Biochemist: The target is the HPr family phosphocarrier protein from Coprococcus catus: MISAQVTIHTPHGLHLRPAGELAEEALKYRCRVSLAHGDKEISAKSLLGILSLCIRQDTEITVVCDGMDEQEALEGMVQFIEHL

The starting antibody Fv, numbered sequentially along each chain, is: VH: DVQLQESGPSLVKPSQTLSLTCSVTGDSITRRSWSWIRKFPGNRLEYMGFVENNGKTDYNPSLKSRISITRDTSKNQYYLDLNSVTTEDTATYYCANRQGEYWGQGTLVTVSA VL: DIVLTQSPATLSVTPGNSVSLSCRASQSVRKFLHWYQQKSHESPRLLIKYASTLVSGIPSRFSGSGSGTDFTLSINSVETEDFGMYFCQQNLKKIPTFGGGTKLEIK

Structural biologist: All structures and binding effects here are computed predictions, not measurements.

Biochemist: The first mutant combines heavy Gln99→Ile with light Arg30→Asn and Lys49→His. Gln99 lies against target Gln5 and Val6 and hydrogen-bonds to Thr7, while Arg30 and Lys49 form salt bridges with target Glu75 and Glu82. How is the favourability of binding affected?

Structural biologist: It is predicted to fall steeply, and no reliable pose emerges. Removing a hydrogen-bonding side chain and two salt bridges together may be too much.

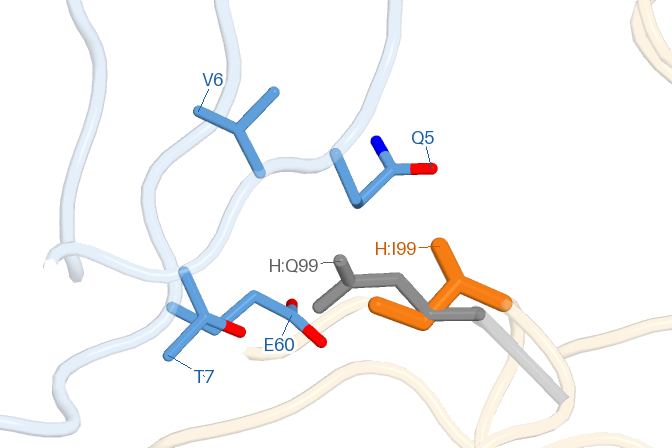
Heavy Gln99→Ile overlaid on the template's pose near target Gln5, Val6 and Thr7, with the old side chain gray, the new one orange and target residues blue. The close-ups each come from a single predicted structure, whose polar contacts are dashed; some don't hold up in repeat predictions, and the text doesn't count them.

Biochemist: Next come heavy Arg31→Lys with light Lys31→Ile and Ser52→Thr. Heavy Arg31 hydrogen-bonds to the target's Asp58 backbone, light Lys31 rests on target Glu75, and Ser52 has no steady partner. The effect?

Structural biologist: Neutral, as predicted, so the template stays. Heavy Lys31 bonds to the target backbone at Gln57 and Glu60, and light Ile31 reaches target Gln79 too, without a net gain.

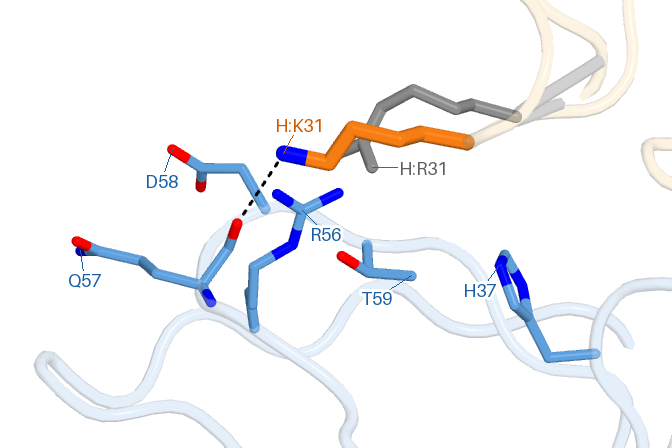
Heavy Arg31→Lys beside target Gln57, Asp58 and Thr59.

Biochemist: Take heavy Arg31→Ile with light Lys49→Asn and Leu92→Ser. Arg31 and Lys49 hold target Asp58 and Glu82, and Leu92 sits against target Ile2 and Gln71. Is the binder likely to be stickier?

Structural biologist: No, likely far less sticky, with no trustworthy pose. Asparagine cannot keep the salt bridge and serine offers little nonpolar surface; either could contribute.

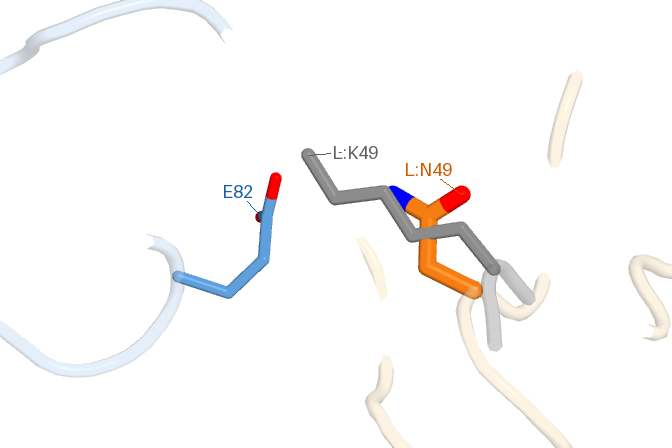
Light Lys49→Asn overlaid on the template's pose near target Glu82.

Biochemist: How does light Ser52→Thr alone, at that unengaged CDR-L2 position, affect binding?

Structural biologist: Predicted binding is essentially unaffected. Threonine finds no steady partner either, so its extra methyl probably matters little.

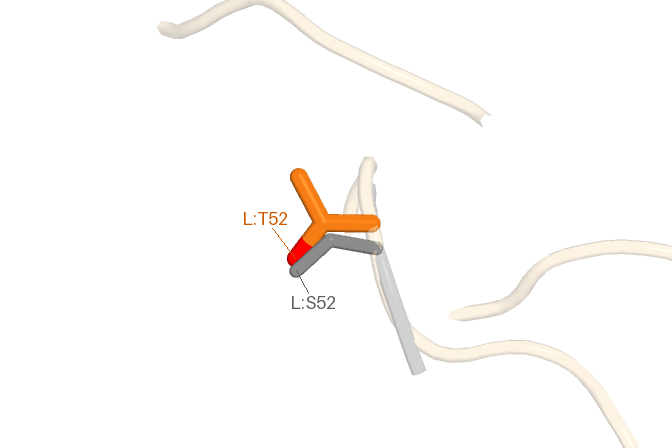
Light Ser52→Thr, with no target residue close enough to draw.

Biochemist: Now heavy Arg31→Gly and Glu101→Arg with light Tyr50→Gln. Arg31 bonds to target Asp58, Glu101 grazes target Thr7, and Tyr50 covers target Val78 and Glu82. In a word?

Structural biologist: Negative, and strongly so in the prediction, which settles on no dependable pose. Losing the ring over Val78 may hurt, but so may the glycine or the charge reversal.

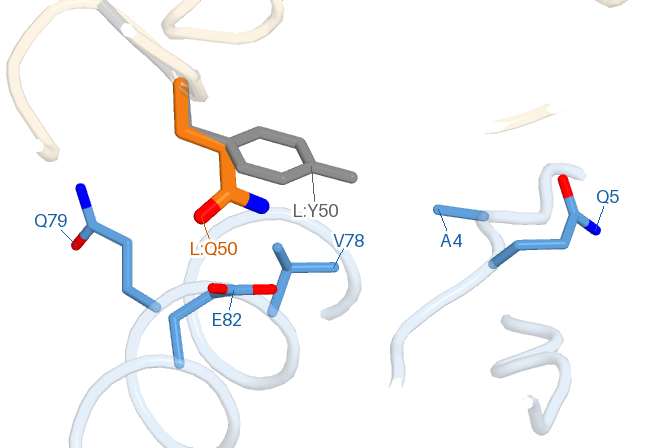
Light Tyr50→Gln overlaid on the template's pose near target Val78 and Glu82.

Biochemist: Does pairing heavy Arg31→Lys, at the bond to target Asp58, with light Ser52→Thr, which has no partner, make it stickier?

Structural biologist: No, likely about unchanged. Here Lys31 only brushes target Glu60, so its backbone bonds are not a constant feature.

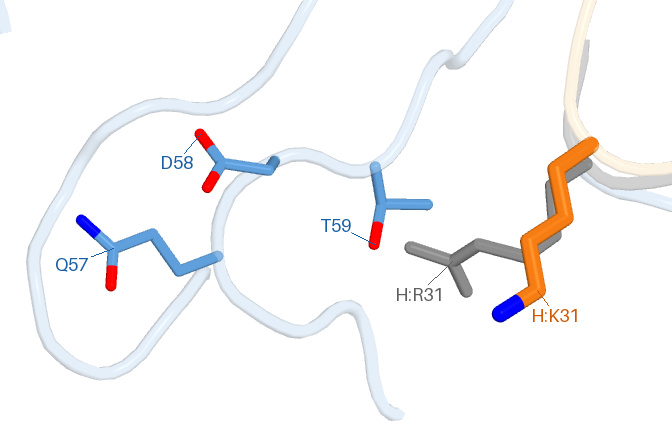
Heavy Arg31→Lys near target Gln57, Asp58 and Thr59.

Biochemist: Consider heavy Arg31→Lys and Thr57→Ala with light Arg30→Leu. Arg31 bonds to target Asp58, Thr57 has no steady contact, and Arg30 lies along target Gln71, Glu72 and Glu75, pairing with the last. What happens to favourability?

Structural biologist: It goes up in the prediction, and this becomes the template. Heavy Lys31 bonds to the target's Gln57 and Glu60 backbone, heavy Arg32 takes over Asp58, and heavy Asn53 bonds to target His37. Light Leu30 still covers target Gln71 and Glu75, so that salt bridge appears dispensable. Ala57 stays unengaged, and no single replacement can take the credit.

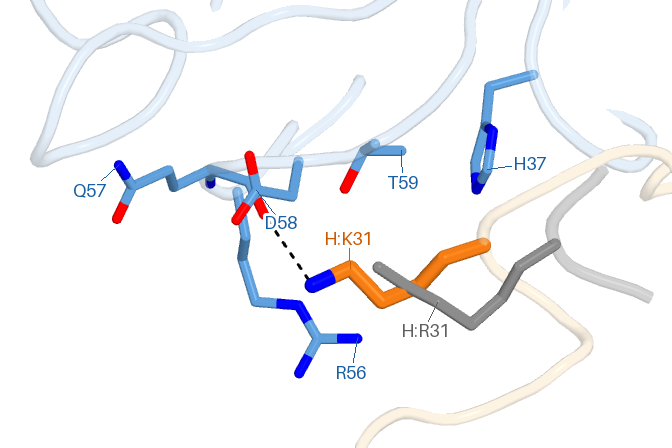
Heavy Arg31→Lys among target His37, Gln57, Asp58 and Thr59.

Biochemist: In CDR-L3, light Asn91→Leu comes with Lys93→Gly. Asn91 has no steady contact, and Lys93 just skims target Ile2. The effect?

Structural biologist: Positive, by prediction, and both enter the template. Neither new residue touches the target steadily, so contacts do not explain it; a change in loop shape is one possibility.

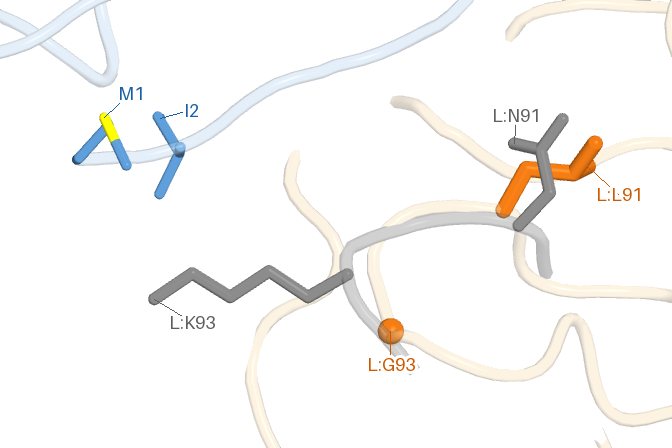
Light Asn91→Leu and Lys93→Gly near target Met1 and Ile2.

Biochemist: Next are heavy Thr30→Ser and Arg98→Lys with light Phe32→Tyr. Thr30 grazes target His37, Arg98 hydrogen-bonds to target Gln5, and Phe32 nestles against target Ala4, Leu74, Glu75 and Val78. Stickier?

Structural biologist: No, likely much less sticky. The pose changes: Ser30 and Lys98 have no steady contacts, and Tyr32 bonds to target Arg32 and Glu41 instead. The hydroxyl may suit the largely nonpolar patch poorly, or lysine may fail to replace arginine's bond.

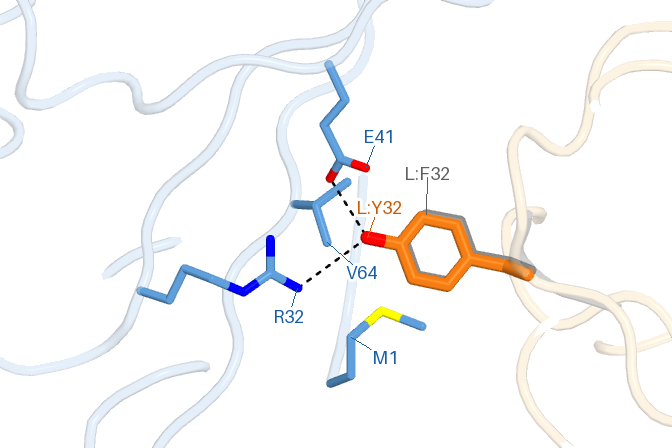
Light Phe32→Tyr, with the old binder laid onto the new pose, near target Met1, Arg32, Glu41 and Val64.

Biochemist: How is binding affected by heavy Glu101→Tyr with light Leu30→Trp? Glu101 skims target Thr7 and Val6's strand as far as His9, and Leu30 rests on target Gln71 and Glu75.

Structural biologist: Predicted favourability drops sharply, leaving no convincing pose. Both replacements add bulky rings, which may be hard to accommodate.

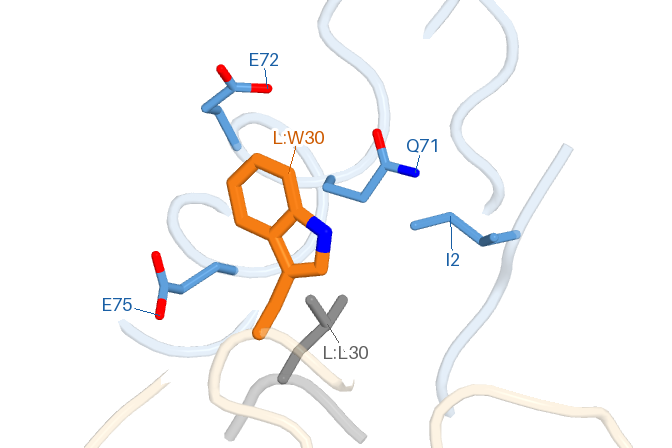
Light Leu30→Trp near target Gln71, Glu72 and Glu75.

Biochemist: Then heavy Lys31→Arg with light Lys31→Arg and Val55→Glu. Heavy Lys31 engages target Gln57, Thr59 and Glu60, light Lys31 bonds through its backbone to target Glu75, and Val55 has no steady partner. In a word?

Structural biologist: Negative, by a wide predicted margin. Both arginines keep their own backbone bonds, but the heavy one approaches target Arg56, a possible repulsion. Glu55 stays unengaged, while light Lys49 loses its packing on target Glu82, so the cause is uncertain.

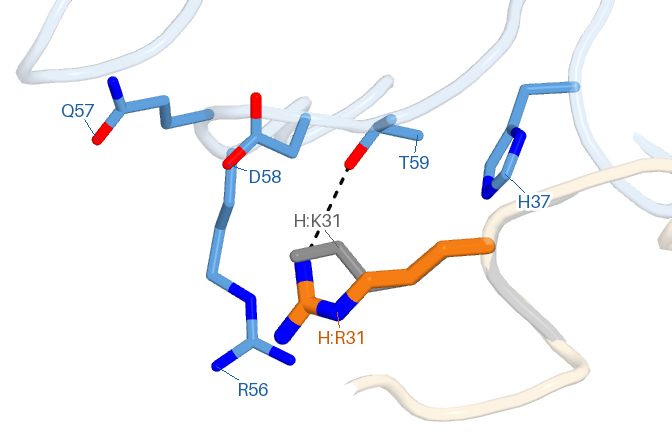
Heavy Lys31→Arg near target Arg56, Gln57 and Thr59.

Biochemist: What about heavy Asp27→Arg and Asn53→Asp with light Phe32→Val? Asp27 is marginally in touch with target Asp58, Asn53 bonds to target His37, Gly38 and Glu60, and Phe32 covers the patch around target Leu74. Any stickier?

Structural biologist: No, likely far less sticky, although Arg27 gains a salt bridge to target Asp58. Asp53 loses the Glu60 backbone bond, perhaps because it cannot donate as an amide does. Val32 reaches only target Ala4, probably leaving the patch underfilled.

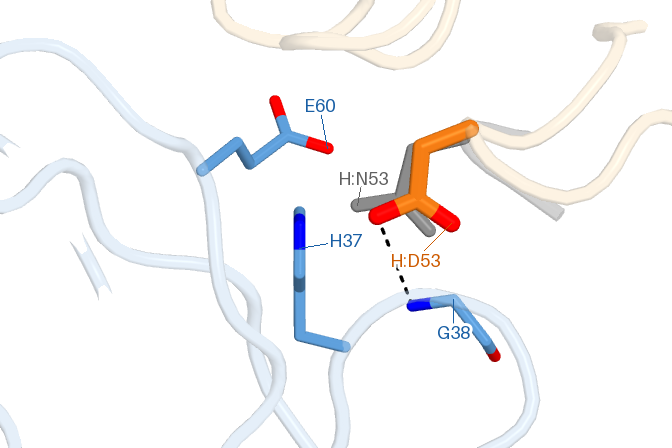
Heavy Asn53→Asp beside target His37, Gly38 and Glu60.

Biochemist: Now heavy Arg32→Tyr with light Lys49→His and Thr53→Leu. Arg32 bonds to the target's Asp58 backbone and lies against Glu60, Lys49 pairs with target Glu82, and Thr53 brushes target Glu82 and His83. How does favourability respond?

Structural biologist: It is expected to go down a long way, with no credible pose. Two positive charges vanish beside acidic target residues, which plausibly contributes.

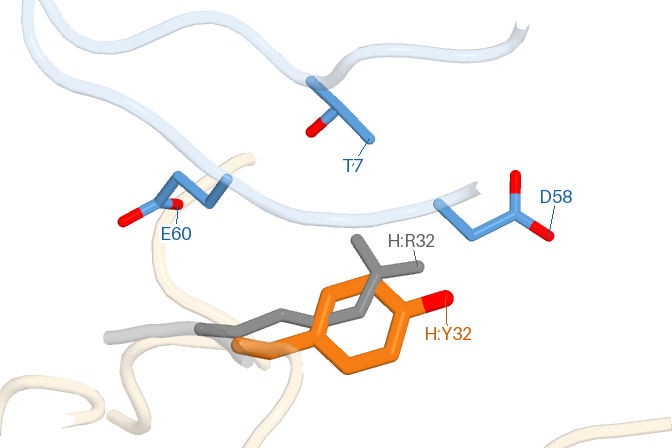
Heavy Arg32→Tyr near target Thr7, Asp58 and Glu60.

Biochemist: Take heavy Ser33→Gly with light Lys49→Arg and Tyr50→Trp. Ser33 bonds to target Glu60 through backbone and side chain, Lys49 pairs with target Glu82, and Tyr50 covers target Val78 and bonds to the Gln5 backbone. In a word?

Structural biologist: Negative, a plain predicted loss. Arg49 keeps the salt bridge, and Trp50 still covers Val78 and now bonds to Glu82. But the bonds from the serine and tyrosine hydroxyls are gone, which may account for it.

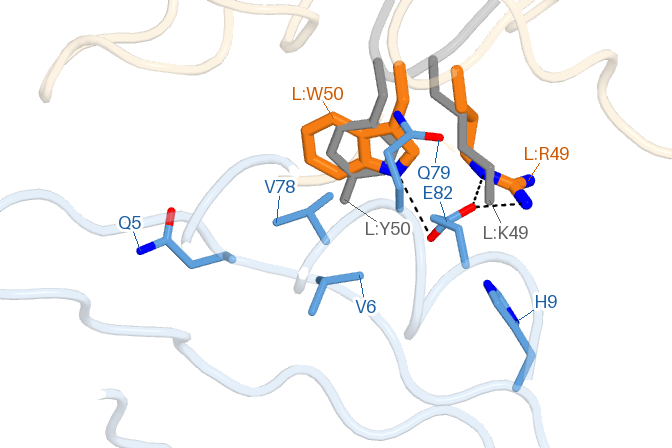
Light Tyr50→Trp and Lys49→Arg near target Gln5, Val78 and Glu82.

Biochemist: Are heavy Lys31→Tyr and Glu101→Ser with light Tyr50→Ser likely to make it stickier? Lys31 holds target Gln57, Thr59 and Glu60, Glu101 grazes target Thr7 and His9, and Tyr50 spans target Gln5, Val78 and Glu82.

Structural biologist: No, likely much less sticky, and the pose is unresolved. Serine is probably too small to span what Tyr50 does, though the heavy replacements could share the blame.

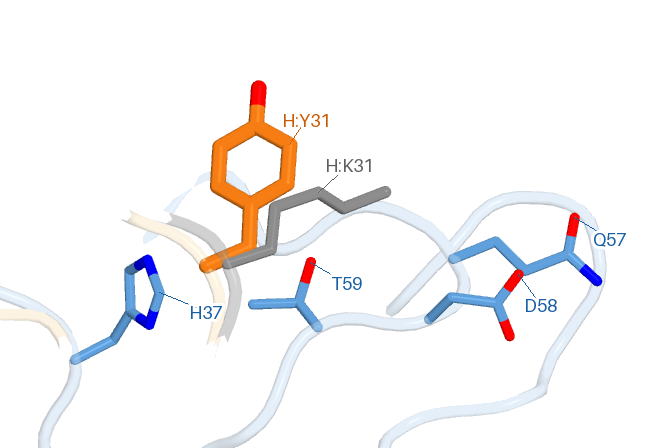
Heavy Lys31→Tyr overlaid on the template's pose near target Gln57, Asp58 and Thr59.

Biochemist: How is favourability affected by light Lys31→Ile alone? The lysine's backbone hydrogen-bonds to target Glu75.

Structural biologist: It is predicted to go up, making this the template. Ile31 keeps that bond and settles against target Glu75 and Gln79, while light Tyr50 gains contact with target Val6. The branched side chain probably fits this helix face more snugly, though the benefit may depend on context: it showed no net gain in the earlier combination.

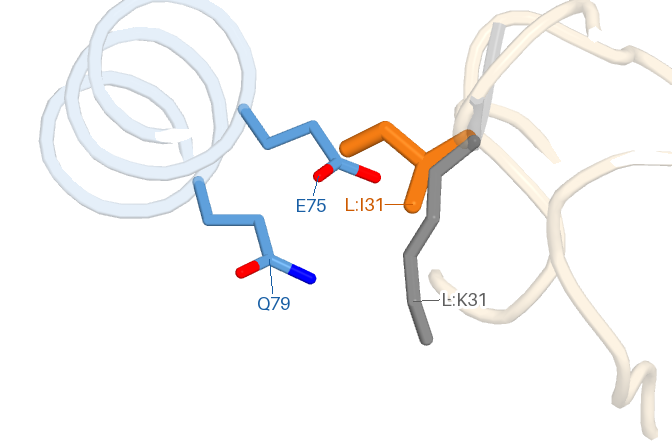
Light Lys31→Ile beside target Glu75 and Gln79.

Biochemist: Which design is best overall?

Structural biologist: That last one, predicted to bind far better than the start, with a confidently modelled interface. It carries heavy Arg31→Lys and Thr57→Ala, and light Arg30→Leu, Lys31→Ile, Asn91→Leu and Lys93→Gly: VH: DVQLQESGPSLVKPSQTLSLTCSVTGDSITKRSWSWIRKFPGNRLEYMGFVENNGKADYNPSLKSRISITRDTSKNQYYLDLNSVTTEDTATYYCANRQGEYWGQGTLVTVSA VL: DIVLTQSPATLSVTPGNSVSLSCRASQSVLIFLHWYQQKSHESPRLLIKYASTLVSGIPSRFSGSGSGTDFTLSINSVETEDFGMYFCQQLLGKIPTFGGGTKLEIK

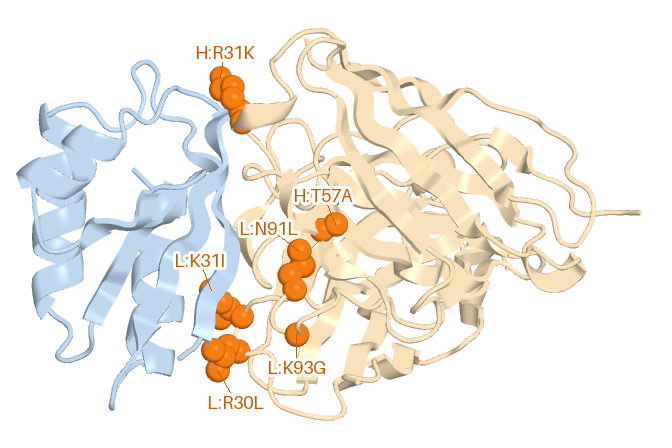
The final complex, with the target pale blue, the binder pale orange and side chains that differ from the start as orange spheres.

Biochemist: So what does this target want from a binder?

Structural biologist: The predictions favour hydrogen bonding from the heavy chain. Lys31, Arg32 and Ser33 hold the target from Gln57 to Glu60, the Asn53 amide engages target His37, Gly38 and Glu60, and Arg98 and Gln99 bond to target Gln5.

From the light chain they favour close packing on the target's helix: medium-sized aliphatic residues at 30 and 31 over Gln71, Glu75 and Gln79, Phe32 on the Ala4, Leu74 and Val78 patch, and Tyr50 over Val6 and Val78. Light Lys49 supplies the positive charge for target Glu82. Leucine at light 91 and glycine at 93 are favoured together, for unclear reasons.

They disfavour mutants that remove the charge at light 49 or heavy 32, alter the rings at light 32 and 50, put tryptophan at light 30, or strip the heavy chain's hydrogen-bond donors. Those replacements all come in combinations, so each individual warning is an inference.